# Shaping a minibinder against a carboxymuconolactone decarboxylase-like protein

The starting design is an 89-residue minibinder that lays its first helix and flanking loops against a bacterial carboxymuconolactone decarboxylase-like domain-containing protein. All structures and effects described here come from computer predictions of the interface, not from measurements.

Target sequence: MAKSLEDQKKDRARIQNLYFDGLQGEKVFDLWKSFDPELALDLTHFVSGNMYSREKISHKTRQLITISALTAMEKTEELRVHIYGALNVGCKPDEIAEVIFQMFTYCGAPAVNSGLKALRSVLNERGLNLTHDE

Starting design: SNNSYYYDPDEPLTEEDFEDVLDEIVPDLAYMVLGGPPEKFKDEPYGKKVMEVLRENKAKSMELFKETGGKIISFGMSHEDVVEEAKKR

In silico complex, binder last:
Amino acid sequence: MAKSLEDQKKDRARIQNLYFDGLQGEKVFDLWKSFDPELALDLTHFVSGNMYSREKISHKTRQLITISALTAMEKTEELRVHIYGALNVGCKPDEIAEVIFQMFTYCGAPAVNSGLKALRSVLNERGLNLTHDE
Amino acid sequence: SNNSYYYDPDEPLTEEDFEDVLDEIVPDLAYMVLGGPPEKFKDEPYGKKVMEVLRENKAKSMELFKETGGKIISFGMSHEDVVEEAKKR
Repeated sequence: MAKSLEDQKKDRARIQNLYFDGLQGEKVFDLWKSFDPELALDLTHFVSGNMYSREKISHKTRQLITISALTAMEKTEELRVHIYGALNVGCKPDEIAEVIFQMFTYCGAPAVNSGLKALRSVLNERGLNLTHDE
Repeated sequence: SNNSYYYDPDEPLTEEDFEDVLDEIVPDLAYMVLGGPPEKFKDEPYGKKVMEVLRENKAKSMELFKETGGKIISFGMSHEDVVEEAKKR
């Protein structure tokens, strides 16, 4: 059954908190909104309210899949955002590193190197280390 | 602050809707901290401390939401923060 607009709005707020609370930098919604406010709402209701809010797989798994795709595409700015979100939903730094290293098999060293630098950047920002066991 | 990545502070939730959101966030965080359904840990001292931290922070989040006219929807605690706070108790 299709999700109501009200439920999409609530799920958007929930996802904001689960993944992106505390995230610094340019907000992607503000970027979209600066060009087309109505379209920006439609897009964020779909991405956040309908896609990221799905629970057929855990939020941890959903973020790790997203990280693998962004690593392969070498989209470093978006990758940092989703590494941040993965940490927020309980992924460990060494789990994220393992997913990034797995991409070596299909994308080679440049993609993996970029992914590891993105991970290191986020860990430094949050005061974590790779073998973090706090 | 307007620290939303996908939330539009110019079109805020109602208080009722935000409370519904918090009532989903709290068990999600509890599950992450405890490693399983919160009900399983309800009679354990650590499980009780974790739920106390989460309920207190829900109340603080609701106050901040009201004070800002719905512009701030931050829960403000990662699961790591919940662990650290629960350990202090």

On binder helix 1, Val21 and Ile25 rest against a target helix, while Asp20, Glu24 and Asp28 form salt bridges with target Lys10 or Arg14. The binder's N-terminal loop reaches target Phe29 and Lys33, and the loop before helix 3 hydrogen-bonds to target Asn17 and Asp21.

Each mutant is made from, and compared with, the best design so far, called the template. Target residues are marked as such, and all others belong to the binder.

## The approach to helix 3

What happens when the loop swaps Gly76Ser and Ser78Asn come together?

Result: The predicted effect is strongly positive, and this mutant becomes the template. Ser78 only grazes the target, whereas the longer amide of Asn78 hydrogen-bonds to target Asp21 and Asn88. Position 76 loses its backbone bond to target Asp21, the binder shifts, and Glu11 gains a salt bridge with target Arg12. Asn78 plausibly anchors the loop, but the two swaps share the credit.

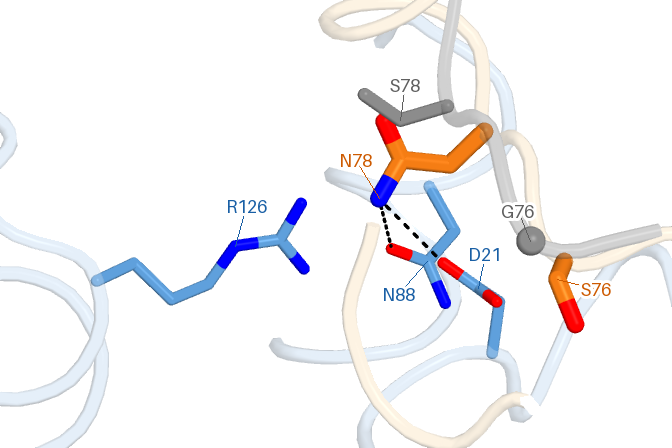
Gly76Ser and Ser78Asn near target Asp21, Asn88 and Arg126, with old side chains gray, new ones orange and target residues blue. In every panel, a dashed line is a polar contact in that particular model; the text goes by what most predictions agree on, which may be fewer bonds.

How does Met77Asn, in the same loop, fare?

Result: It is predicted to be very harmful. Both side chains merely brush target Asp21, but neighboring Asn78 loses its hydrogen bond to that residue, as does Ser1. Methionine may help indirectly by holding the loop in shape.

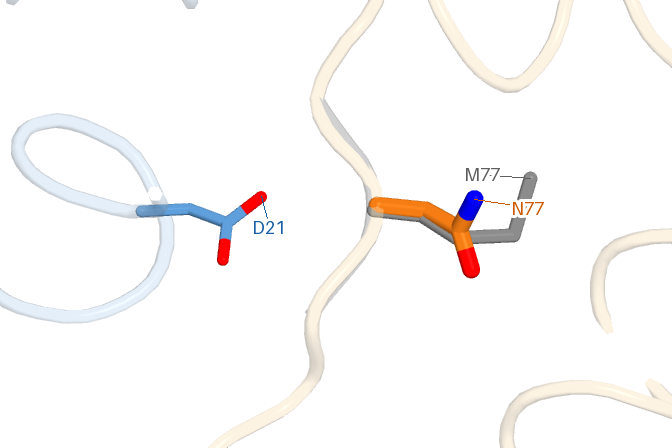
Met77Asn beside target Asp21.

What do Asn78Glu and His79Gln do where the loop enters helix 3?

Result: Their predicted effect is strongly negative. Glu78 gives up both hydrogen bonds of the asparagine and brings a negative charge near target Asp21, which probably repels it. Gln79 still touches target Gly90 but loses the contact with target Val89 and the backbone bond to target Asn88.

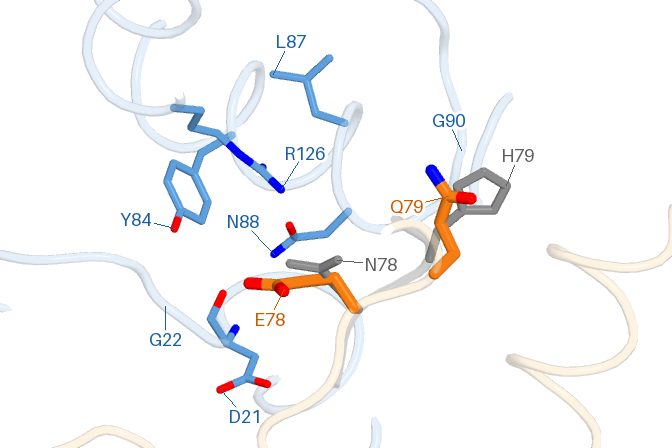
Asn78Glu and His79Gln near target Asp21, Asn88 and Gly90.

## The loops flanking helix 1

What follows from changing both loops with Pro9Tyr and Phe75Leu?

Result: The pair is predicted to do considerable harm. Tyr9 adds a hydrogen bond to the backbone of target Lys9 and leans on target Arg12, while Leu75 keeps the backbone bond to target Asn17. These contacts do not explain the drop, although elsewhere Met32 parts from target Leu18.

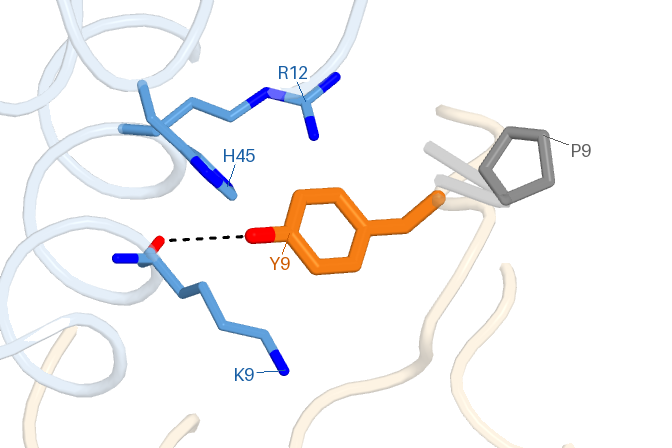
Pro9Tyr near target Lys9, Arg12 and His45, with the template laid onto the mutant's pose.

And if those loops carry Asn3Asp and Phe75Tyr?

Result: The swaps are predicted to be harmless, with no real gain, so the template stays. Position 3 has no lasting hold on the target in either form. Tyr75 preserves both the aromatic ring and the backbone bond to target Asn17.

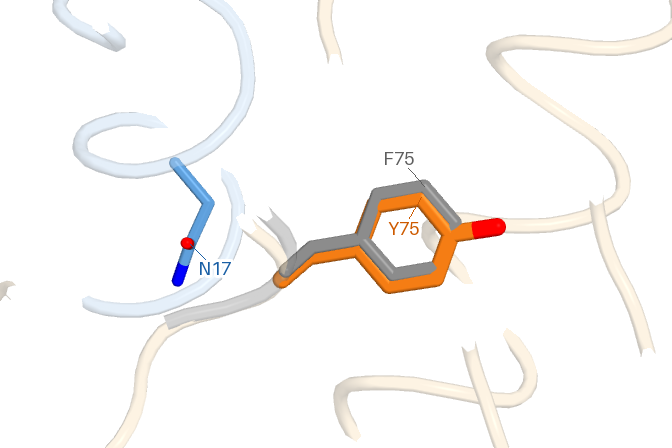
Phe75Tyr beside target Asn17.

How does the loop before helix 3 take Ile73Val with Ser76Met?

Result: The predicted effect is sharply negative. In the template, the Ile73 backbone bonds to target Asn17, and Ser76 skims target Asn17 and Asp21. The mutant cannot be placed reliably on the target, so contacts offer no explanation.

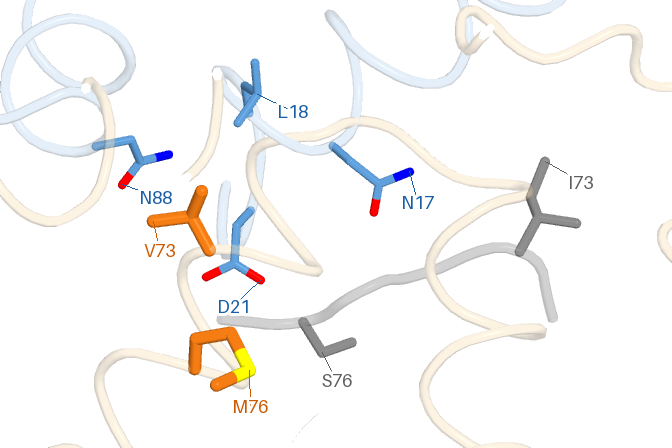
Ile73Val and Ser76Met laid onto the template's pose, near target Asn17, Leu18 and Asp21.

## Helix 1 and its neighbors

What does Ile25Trp do on the contact face of helix 1?

Result: It is predicted to be highly harmful. Tryptophan keeps isoleucine's contacts with target Arg14 and Asn17 and also reaches target Leu18, but Val21 loses touch with target Ala13. The bulky ring may keep the helices from settling together.

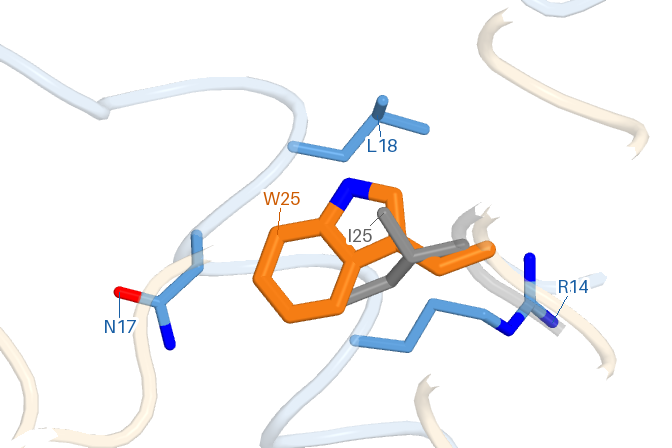
Ile25Trp against target Arg14, Asn17 and Leu18.

What about Glu24Gln, one residue earlier?

Result: This swap is predicted to be helpful and joins the template. Glu24 lies against target Arg14, and Gln24 adds a hydrogen bond to that contact. Asp17 also gains a salt bridge with target Lys10. A neutral amide may suit this spot because acidic target Asp11 is nearby.

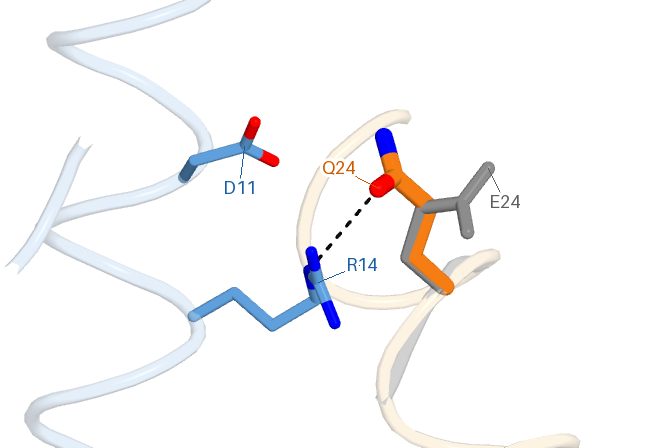
Glu24Gln near target Asp11 and Arg14.

How do Asp10Glu and Phe75Asn fare in the flanking loops?

Result: Together they have a large negative predicted effect. Glu10 keeps the charge of aspartate yet loses its salt bridge with target Lys33, suggesting that length matters. Asn75 touches target Asn17 but lacks the backbone bond that Phe75 makes there. Either loss could contribute.

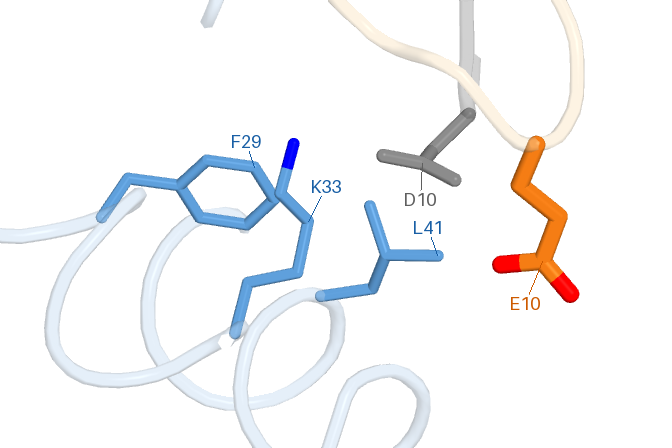
Asp10Glu near target Phe29, Lys33 and Leu41.

What comes of pairing Leu13Glu, just before helix 1, with Ile25Val?

Result: The combination is predicted to be very harmful. Leu13 normally rests against target Lys9, and Ile25 against target Arg14 and Asn17. Both swaps reduce nonpolar surface, but the mutant's placement is too uncertain to show what is lost.

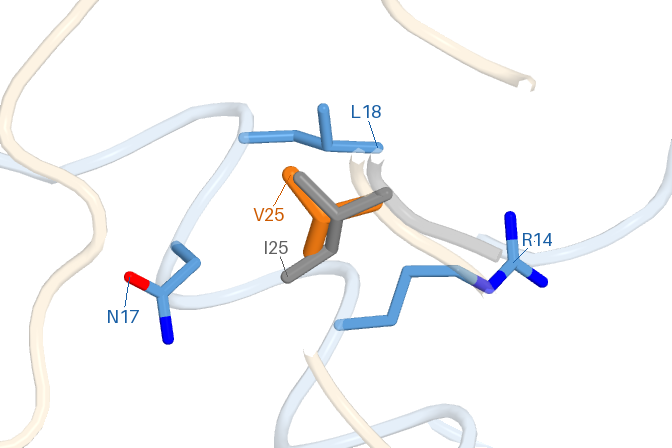
Ile25Val near target Arg14, Asn17 and Leu18.

## Helix 3 and the N-terminal loop

What is the effect of Asn2Lys, near the N-terminus, with His79Tyr in helix 3?

Result: The predicted effect is positive, and both swaps enter the template. Tyr79 keeps histidine's backbone bond to target Asn88 and its contacts with target Val89 and Gly90, then adds a hydrogen bond to target Lys92. Tyr5 also gains contacts. Neither residue at position 2 engages the target consistently, so tyrosine's longer reach is a plausible explanation, though it is not tested alone.

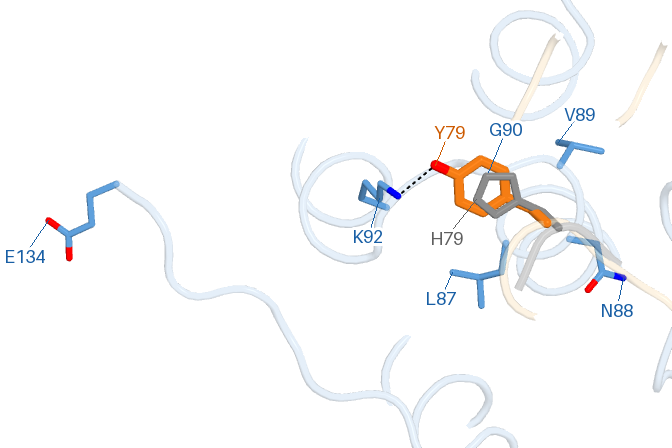
His79Tyr near target Asn88, Val89, Gly90 and Lys92.

What happens with two serines, Phe75Ser and Glu80Ser?

Result: They are predicted to be very harmful. Ser75 loses the backbone bond to target Asn17. In helix 3, the short, uncharged Ser80 replaces neither glutamate's salt bridge with target Arg126 nor its contact with target Leu128.

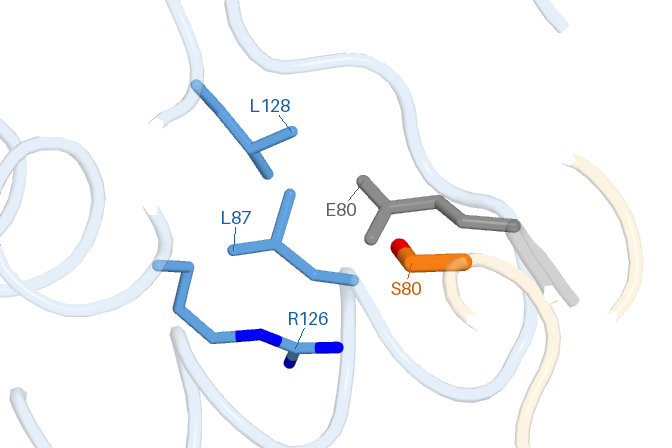
Glu80Ser near target Leu87, Arg126 and Leu128.

How does the N-terminal loop respond to Glu11Met and Leu13Tyr?

Result: The predicted effect is heavily negative. Met11 stays against target Lys9, Leu41 and His45 but forfeits the salt bridge to target Arg12 and the hydrogen bond to target His45. Tyr13 adds a bond to the backbone of target Lys9 and a contact with target Ala13, apparently without compensating.

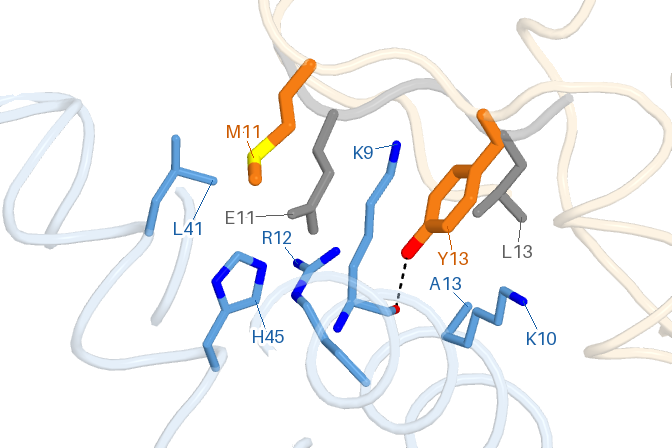
Glu11Met and Leu13Tyr among target Lys9, Arg12, Ala13, Leu41 and His45.

Does Tyr5Glu, earlier in that loop, make a difference?

Result: The predicted effect is about neutral, and the template keeps tyrosine. Tyr5 lies along target Leu23, Gln24, Gly25 and Lys27, while Glu5 finds no stable partner. New hydrogen bonds from Ser1 to target Asp21 and from Ser4 to target Gly22 may offset the loss.

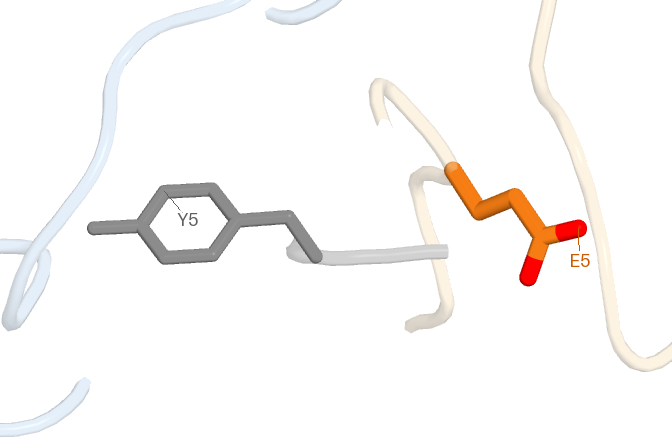
Tyr5Glu, with the template laid onto the mutant's pose and no target residue near enough to draw.

## Across the contact face

What do Tyr7Trp in the N-terminal loop and Asp17Tyr in helix 1 do together?

Result: They are predicted to be highly harmful. In the template, Tyr7 hardly meets target Lys27, and Asp17 pairs with target Lys9 despite sitting near acidic target Glu6. Tyrosine cannot form that salt bridge, but with no dependable placement for the mutant, the cause remains open.

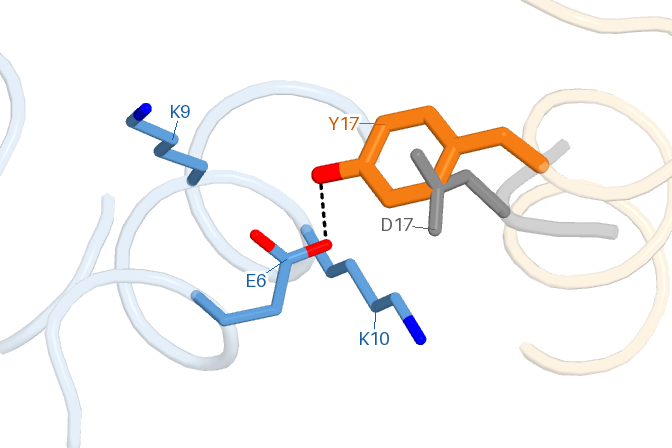
Asp17Tyr near target Glu6, Lys9 and Lys10.

What if the side chains at the entry to helix 3 shrink, through Asn78Ser and Tyr79Val?

Result: A large negative effect is predicted. Ser78 still touches target Asn88 but no longer hydrogen-bonds to it or to target Asp21. Val79 retains tyrosine's backbone bond and packing but loses the bond to target Lys92. This patch appears to favor polar groups with enough reach.

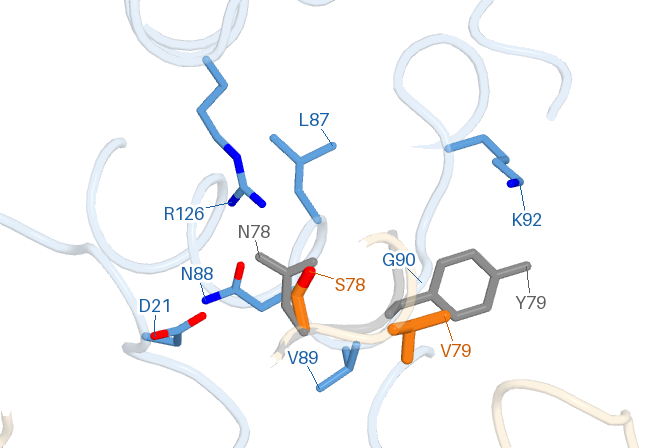
Asn78Ser and Tyr79Val near target Asp21, Asn88, Val89 and Lys92.

How does helix 1 take Asp20Trp with Ile25Ser?

Result: This mutant's predicted effect is strongly negative. Trp20 lies against target Lys10 and Arg14 but gives up the salt bridge to the lysine. Ser25 scarcely reaches target Arg14 and Asn17, probably leaving open the space that isoleucine fills.

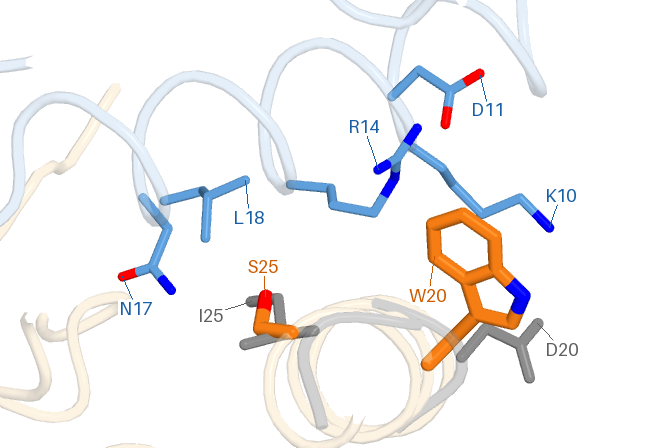
Asp20Trp and Ile25Ser near target Lys10, Arg14 and Asn17.

What does Asp20Glu do on its own?

Result: It is predicted to be harmful. Both acids form a salt bridge with target Lys10, so the local contact does not explain the difference. Farther away, Tyr5 loses its hydrogen bonds to target Gly25 and Lys27.

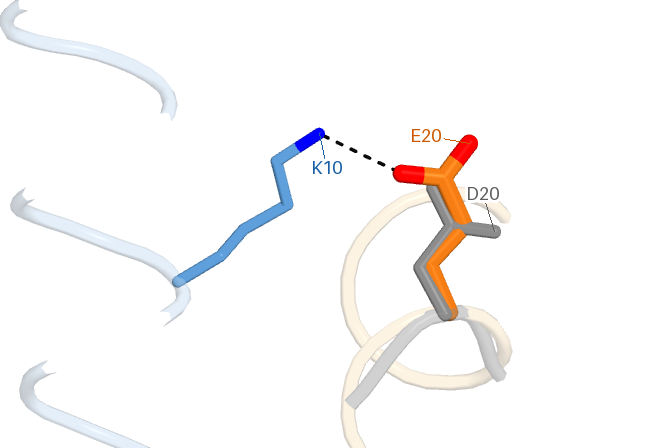
Asp20Glu beside target Lys10.

How do Tyr5Thr and Tyr7Trp fare in the N-terminal loop?

Result: The predicted effect is negative. Thr5 trades tyrosine's contacts along the target loop for one with target Gln16, and Trp7 settles against target Arg12 and Ala13. Between them, Tyr6 loses its hold on target Gln16 and Asn17, so the rearrangement may cost more than it adds.

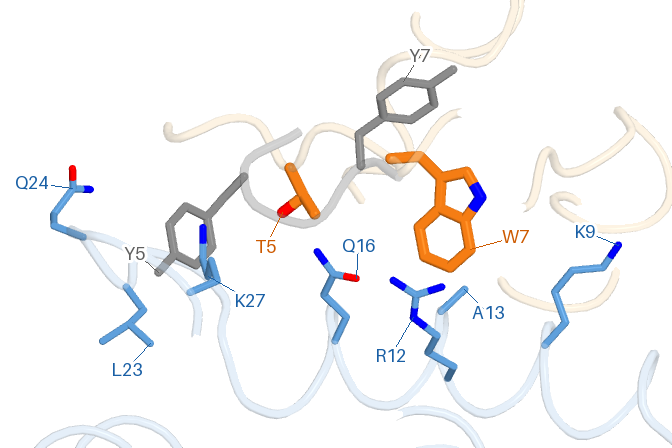
Tyr5Thr and Tyr7Trp near target Arg12, Ala13, Gln16 and Lys27.

## The whole interface

The best design carries Asn2Lys, Glu24Gln, Gly76Ser, Ser78Asn and His79Tyr. Relative to the start, their combined predicted effect is strongly positive, and the interface is modelled with confidence.

Final design: SKNSYYYDPDEPLTEEDFEDVLDQIVPDLAYMVLGGPPEKFKDEPYGKKVMEVLRENKAKSMELFKETGGKIISFSMNYEDVVEEAKKR

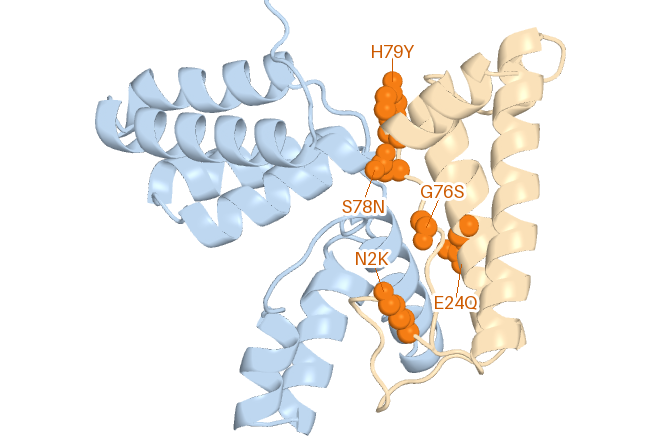
The final complex, with the target pale blue, the binder pale orange and side chains that differ from the start as orange spheres.

Along helix 1, the predictions favor medium-sized nonpolar side chains bordered by polar ones. Val21 and Ile25 supply the packing, Asp20 and Asp28 pair with target Lys10 and Arg14, and neutral Gln24 hydrogen-bonds to the same arginine. Around helix 3, they favor an amide at 78 bridging target Asp21 and Asn88, a tyrosine at 79 reaching target Lys92, and an acid at 80 facing target Arg126.

In the loops, the favored designs keep Met77, an aromatic ring at 75, and Asp10 and Glu11 opposite target Lys33 and Arg12, while position 5 tolerates glutamate. Many of these preferences rest on paired swaps and remain tentative. The predictions argue against tryptophan at 25 and probably smaller residues there too, a longer acid at 20, an acid at 78 beside target Asp21, and trading salt bridges or hydrogen bonds for bulk alone.